User: The target is human Stonin-2 (STON2): EEEITVDVRDEFSGIVSKGDNQILQHHVLTRIHILSFLSGLAECRLGLNDILVKGNEIVLRQDIMPTTTTKWIKLHECRFHGCVDEDVFHNSRVILFNPLDACRFELMRFRTVFAEKTLPFTLRTATSVNGAEVEVQSWLRMSTGFSANRDPLTQVPCENVMIRYPVPSEWVKNFRRESVLGEKSLKAKVNRGASFGSTSVSGSEPVMRVTLGTAKYEHAFNSIVWRINRLPDKNSASGHPHCFFCHLELGSDREVPSRFANHVNVEFSMPTTSASKASVRSISVEDKTDVRKWVNYSAHYSYQVALGSIW

The starting design is an 81-residue minibinder: ETKTVKLKVEGMDKPSREAFRDAMEILEALSKLPGVESVRVFIEDGTVYVIYDPSKTSPEEIIKAIEEAGFKAELVSVEEK

The predicted pose of the binder on its target:
């Protein structure tokens, strides 16, 4: 009947190292949305695991606060919807607000930091350019250090994993040509599903192989895209990688860059968890005792794996 | 070394808006008392936990500070750590 839902969404972005994916730089943006169905004038109080209340906490009505969390986070650059009493937040770090009825809205946002030392998986990538031939290989392994004390194969899943390998514009021009001199068809035997034998100059579609998911060139991203629906997969094993391989053969080495792109883009979501360990410690609604209270967590990750960057 | 005192503050069985305001006043009063390291106020039942340095203050001084702020507090227990 009467209810309030709090959605906590973290957005991780950053840059990680080539081999072991050490986090070189990052930030997390957390957005909190409210959807409420409350009668009358509703006055709500929300308490987060804000480090500034550690040691000086007013405990509201605790219906959903995690009893075992010891994590406290720093909230930077807080921005609030106009329904929030910012003076109360300044003085107490409690978010006091009168929600918009039956309308999902962003209550607040803030910046914070990633709570773990490692990401859920690592992506090691090796590239080579030799004349008109380009090879890209990646090894994806589930991390042993994510969510400390957990078997990496039982972690909260990463969903809709997308790994994008940017393709230089020079190579894209070669992909779009209609004609190939017929003599090149022998080199393309491995990928015979493609339309070889055309009269276009240079290039053929990449030969791509994966041990999990799918890979293809996607013009929307100007990239070769490796997509994995869910990690860990039933075939994931500790220490055993999921692999990506790509081989390109271009028609002329004069149009081939001396090296592959400087980065690979990784993107995925994790339901039911937060990247920062941002959490709701308490929710109360003034003068109401029978309010159903829901808290949902989700995280979205979008970062770059540096391939040759000096950063 | 620190100790924890558990107190019960009377009068917190009132509308939560008023109880919240009282909790803020209790926090402010105790923040001024040397030796108080941590305060947690449970507004639903008036329970207050104070972590303090016994070389600088005592449960009696903590209660006195709360009483000077206009609230009545009873000692429930004292624990080391």
């Amino acid at each position: 009947e009467e209810e309030i839902t709090v959605d906590v969404r973290d957005e991780f972005s950053g840059i990680v190292s080539k081999g072991d994916n050490q986090i070189l730089q990052h930030h997390v943006l957390t957005r909190i949305h409210i959807l409420s169905f409350l009668s009358g004038l509703a006055e709500c109080r929300l308490g987060l695991n804000d480090i500034l209340v550690k040691g000086n906490e007013i405990v509201l009505r605790q219906d959903i606060m995690p009893t075992t969390t010891t994590k406290w986070i720093k909230l930077h650059e807080c921005r609030f919807h106009g329904c929030v009493d910012e003076d109360v937040f300044h003085n107490s770090r409690v978010i006091l607000f009168n929600p918009l009825d039956a309308c999902r809205f962003e209550l607040m946002r803030f910046r914070t930091v990633f709570a773990e030392k490692t990401l859920p998986f690592t992506l090691r990538t090796a590239t080579s350019v030799n004349g008109a031939e380009v090879e890209v290989q990646s090894w994806l392994r589930m991390s042993t250090g994510f969510s400390a004390n957990r078997d990496p194969l039982t972690q909260v899943p990463c969903e809709n994993v997308m790994i994008r390998y940017p393709v230089p514009s020079e190579w894209v021009k070669n992909f779009r040509r209609e004609s190939v001199l017929g003599e090149k068809s022998l080199k393309a035997k491995v990928n015979r599903g493609a339309s070889f034998g055309s009269t276009s100059v240079s290039g053929s579609e990449p030969v791509m192989r994966v041990t999990l998911g799918t890979a293809k060139y996607e013009h929307a991203f100007n990239s070769i895209v490796w997509r994995i629906n869910r990690l860990p997969d039933k075939n994931s094993a500790s220490g055993h990688p999921h692999c990506f391989f790509c081989h390109l053969e271009l028609g002329s080495d004069r149009e081939v860059p001396s090296r592959f792109a400087n980065h690979v883009n990784v993107e995925f979501s994790m339901p039911t968890t937060s990247a920062s360990k941002a959490s709701v410690r308490s929710i109360s609604v003034e003068d109401k005792t029978d309010v159903r209270k829901w808290v949902n967590y989700s995280a979205h990750y979008s970062y770059q794996v540096a391939l040759g960057s000096i950063w | 070394e620190t100790k924890t005192v558990k107190l019960k503050v009377e009068g917190m069985d009132k509308p939560s808006r008023e109880a919240f305001r009282d909790a803020m006043e209790i926090l402010e009063a105790l923040s001024k008392l040397p030796g108080v390291e941590s305060v947690r106020v449970f507004i639903e039942d008036g329970t207050v936990y104070v972590i303090y340095d016994p070389s600088k203050t005592s449960p009696e001084e903590i209660i006195k500070a709360i009483e000077e702020a206009g609230f009545k507090a009873e000692l429930v227990s004292v624990e080391e750590k």

What site are we looking at?

Model: It centres on target G55 to R61, a stretch containing a short strand, with E43, R45, S92, V94, S284 and E286 among its neighbours. The starting binder has no reliable placement on the target. All structures and binding changes here are computed by a model, not measured.

User: Call the best design so far the reference. What happens with binder mutations K to G at position 14, R to K at position 17 and M to R at position 24?

Model: K14 is in a loop, and R17 and M24 are in the first helix, all without assignable contacts. The prediction stays just as poor. The binder still has no settled position, so the start remains the reference.

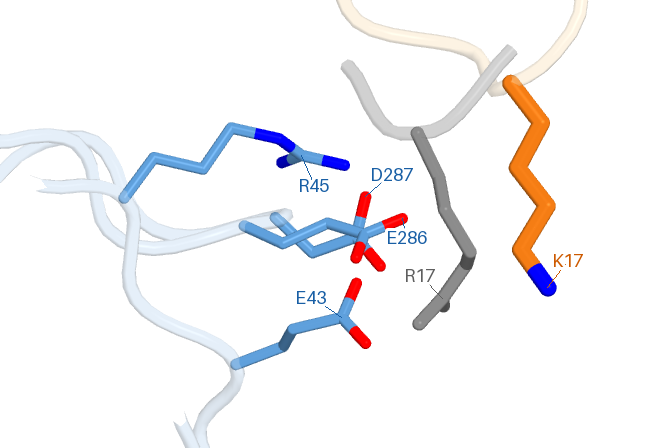
R to K at position 17, with the old side chain gray, the new one orange, and target E43, R45, E286 and D287 blue. In every panel, a dashed line is a polar contact in that particular model; the text follows the consensus of the predictions, so the two can differ.

User: And R to K at position 17 with M to I at position 24?

Model: Neither helix residue has a dependable partner beforehand. By the model, binding is no more likely. Placement remains uncertain, and neither mutation is kept.

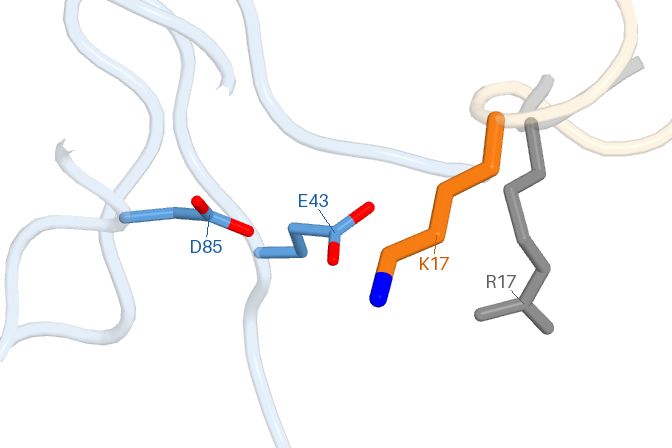
R to K at position 17, with the old binder overlaid on the new pose and target E43 and D85 drawn.

User: What about K to E at position 6 and F to W at position 20?

Model: K6, in the first strand, and F20, in the first helix, have no defined contacts. This step brings a large predicted gain and becomes the reference. Binder W20 rests against target R45 and I58, while binder E6 makes no consistent contact. Tryptophan's broad ring plausibly anchors the helix by covering both isoleucine and arginine, though this step alone cannot separate the mutations.

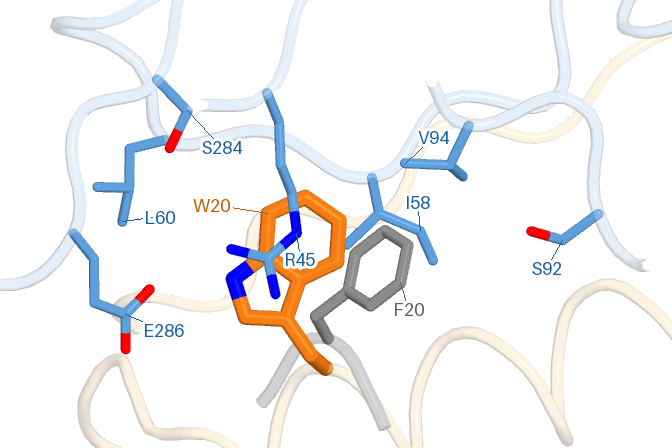
F to W at position 20, with target R45, I58, L60, S92, V94, S284 and E286.

User: How do S to T at position 16 and L to M at position 27 fare?

Model: The binder's loop residue S16 has no regular partner, and its helix residue L27 lies against target N56 and I58. The prediction is about level, so the reference stands. T16 meets target E286, and M27 adds target E57. Binder W20 and R40 pick up target V94 and E57 respectively, but binder P15 leaves target L60. These shifts may offset each other.

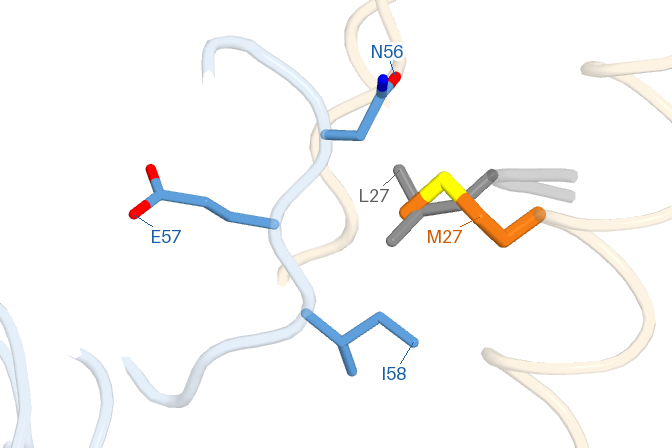
L to M at position 27, with target N56, E57 and I58.

User: What of M to Y at position 24 and V to E at position 39?

Model: Binder M24 touches target I58 and S92. V39, in the binder's second strand, uses its backbone to hydrogen-bond with target G55, N56 and E57. The pair comes out far behind in the prediction and is dropped. Y24 keeps target S92 and bonds to the backbone of target N91, but loses I58. E39 retains backbone bonds to the same residues. Binder R40 gains target E57, while binder E44 stops packing against target R61. Lost hydrophobic cover or a new acid near target E57 could be responsible.

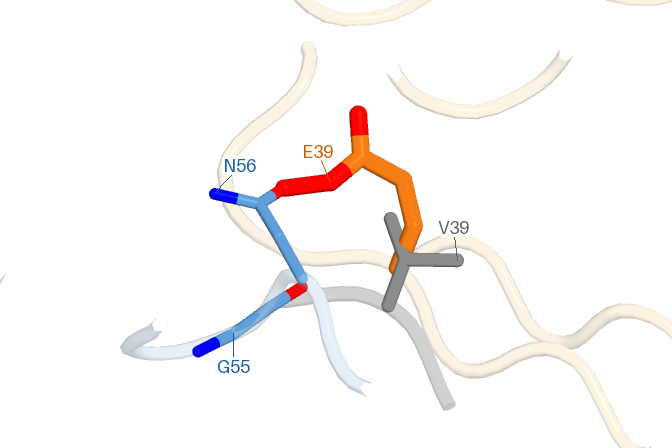
V to E at position 39, with target G55 and N56.

User: And S to Q at position 31?

Model: S31, on the binder's first helix, makes no lasting contact. The mutant is more likely to bind, by the model, and becomes the reference. Q31 lies against target N56, probably because its longer polar side chain spans a gap that serine cannot.

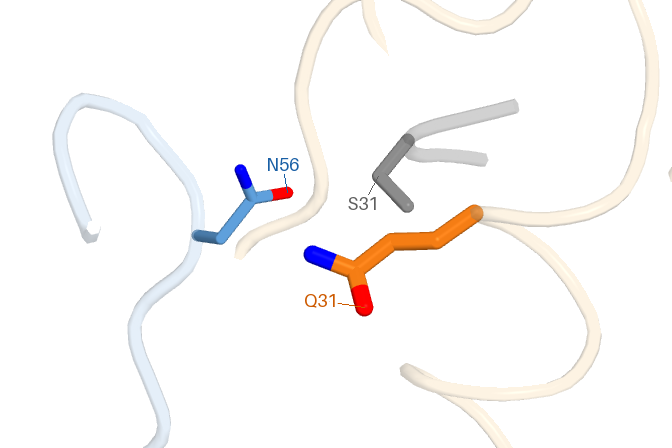
S to Q at position 31, with target N56.

User: What does D to Y at position 45 do?

Model: Binder D45, in a loop, forms a salt bridge with target R61. The predicted loss is large, so D45 stays. The mutant can no longer be placed reliably, suggesting that the charge pair matters, that tyrosine is too bulky here, or both.

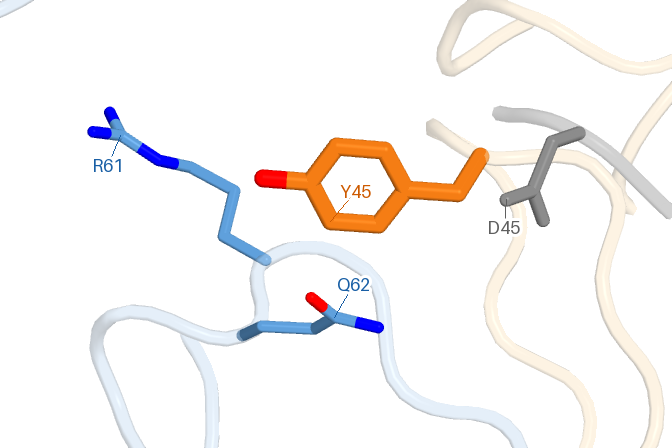
D to Y at position 45, with target R61 and Q62.

User: What about L to M at position 27 alone?

Model: Binder L27 sits against target N56 and I58. The prediction hardly moves, and leucine stays. M27 again reaches target E57 as well, but the two similarly sized hydrophobic side chains appear to do much the same job.

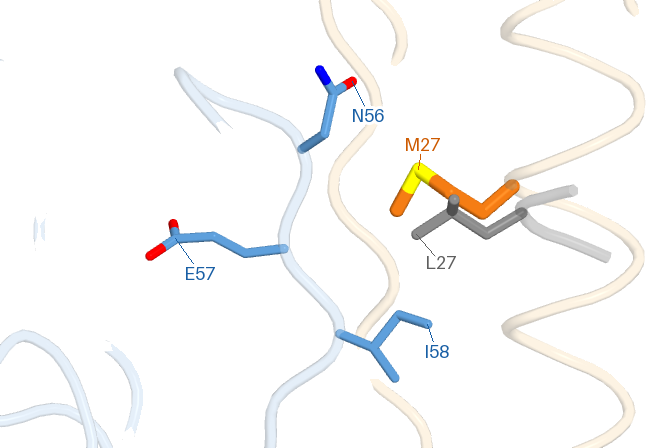
L to M at position 27, beside target N56, E57 and I58.

User: Suppose we combine S to T at position 16, E to K at position 25 and L to M at position 27?

Model: Binder S16 now grazes target E286, helix residue E25 has no stable partner, and L27 meets target N56 and I58. The result is roughly a predicted tie, leaving the reference unchanged. T16 settles against target E286, K25 stays unengaged, and M27 adds target E57. Binder W20 and V41 gain target V94 and I58 respectively, while binder P15 loses target L60. Added contacts need not mean better predicted binding.

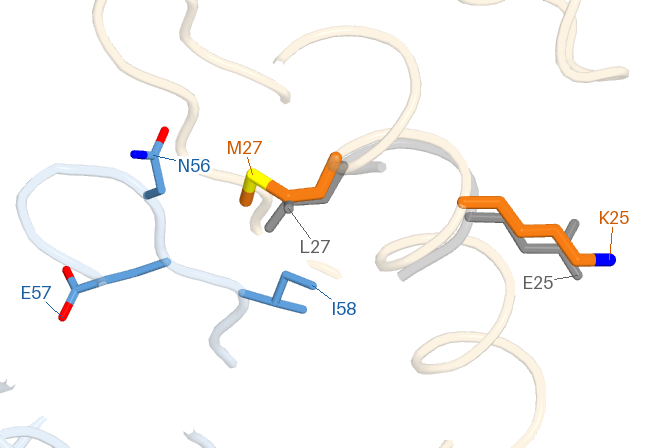
L to M at position 27 and E to K at position 25, with target N56, E57 and I58.

User: And E to K at position 1, K to G at position 14, S to T at position 16 and E to K at position 37?

Model: The binder's strand residues E1 and E37 and loop residue K14 lack persistent contacts, and S16 just brushes target E286. The model sees little difference, and none is kept. K1 and G14 remain uninvolved, T16 skims target E286 and D287, and K37 skims target N56. These positions seem peripheral.

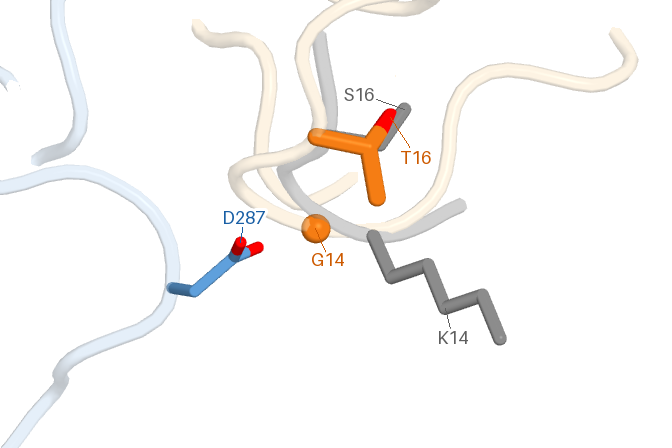
S to T at position 16 and K to G at position 14, with target D287.

User: What follows from W to F at position 20 and Q to S at position 31?

Model: Binder W20 covers target R45 and I58, and Q31 meets target N56. This step falls far behind in the prediction and is discarded. The binder loses its defined placement. It differs from the third step's design only at position 20, which points to tryptophan as central to that earlier gain. Binder E6 alone is not enough.

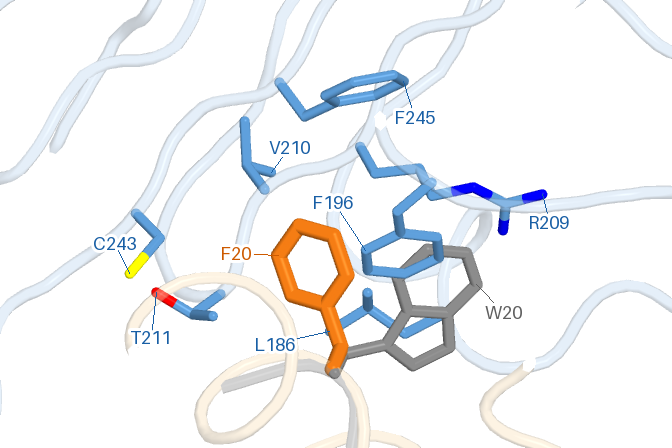
W to F at position 20, with the old binder overlaid on the new pose and target L186, F196, R209, V210, T211, C243 and F245 drawn.

User: How about K to G at position 14 with L to M at position 27?

Model: Binder K14 has no regular partner, while L27 touches target N56 and I58. There is a slight predicted gain, making this the reference. G14 stays unengaged, M27 adds target E57, and binder V41 now meets target I58. Glycine might ease the loop's geometry, but both mutations appear in earlier level steps, and the contacts do not clearly explain their joint benefit.

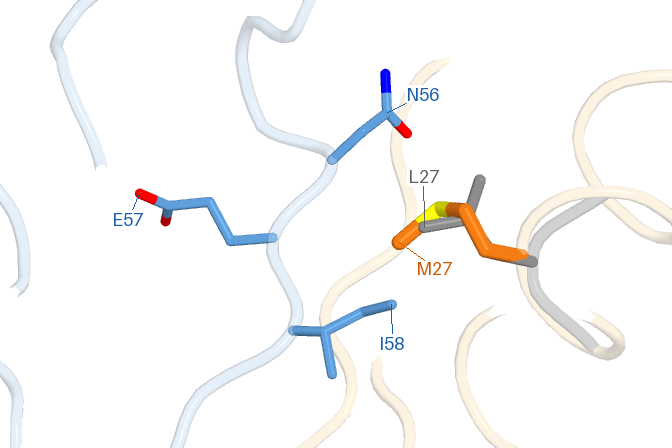
L to M at position 27, shown with target N56, E57 and I58.

User: And V to Y at position 41?

Model: V41, in the binder's second strand, pairs its backbone with target E57 and V59 and leans on I58. The mutant is less likely to bind, by the model, so valine stays. Y41 preserves those contacts, and binder Q31 sits more firmly against target N56. However, binder W20 loses target S284, and binder R17 approaches the similarly charged target R45. The larger ring may be nudging the helix into a poorer fit.

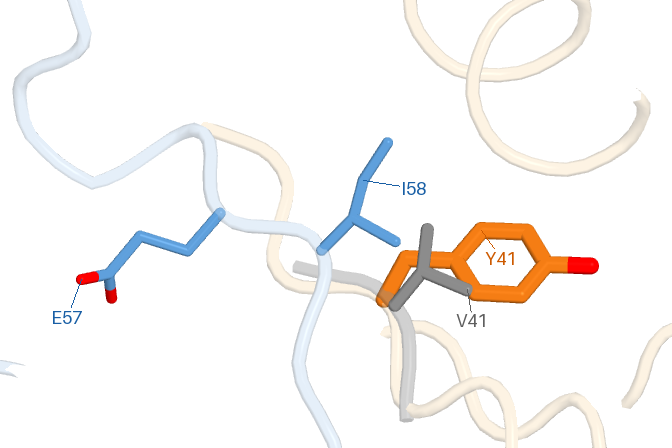
V to Y at position 41, with target E57 and I58.

User: What about A to D at position 23, Q to T at position 31 and I to V at position 43?

Model: On the binder's helix, A23 touches target I58 and Q31 lightly brushes target N56. Its loop residue I43 pairs with the backbone of target V59 and rests on L60. The predicted loss is large, and the reference holds. No trustworthy placement remains. Burying aspartate against hydrophobic target I58 is a plausible cause, but the other mutations may contribute.

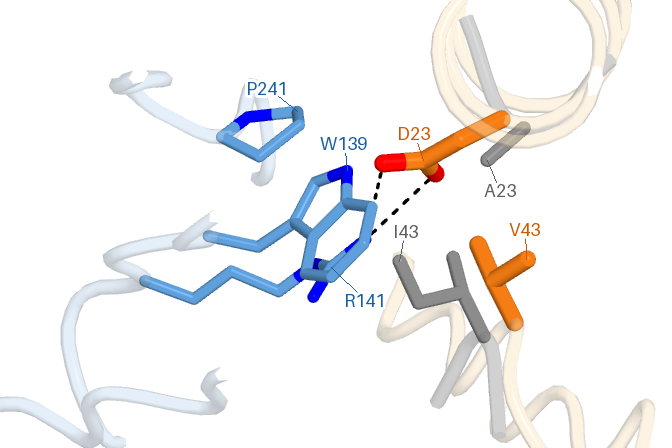
A to D at position 23 and I to V at position 43, with the old binder overlaid on the new pose and target W139, R141 and P241 drawn.

User: Which design is best overall?

Model: The twelfth step's design comes out far ahead of the start in the prediction, carrying E6, G14, W20, M27 and Q31: ETKTVELKVEGMDGPSREAWRDAMEIMEALQKLPGVESVRVFIEDGTVYVIYDPSKTSPEEIIKAIEEAGFKAELVSVEEK

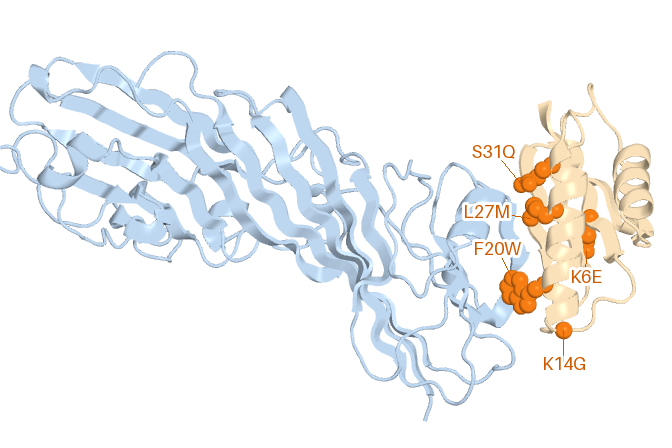
The whole final complex, with the target pale blue, the binder pale orange and side chains that differ from the start as orange spheres.

User: What does this target want from a binder?

Model: The predictions favor backbone pairing between binder V39, V41 and I43 and target G55, E57 and V59, with hydrophobic cover over target I58 from binder W20, A23, M24, M27 and V41. Tryptophan at position 20 has the strongest support, glutamine at 31 helps near target N56, and either leucine or methionine suits 27.

Around that core, the modelled charges are complementary: binder E44 and D45 pair with target R61, binder R17 with target E43 and E286, and binder R40 with target E57. The predictions argue against phenylalanine at binder position 20 and tyrosine at 41 or 45. Acids at 23 or 39 and tyrosine at 24 also look risky, though each appears only alongside other mutations.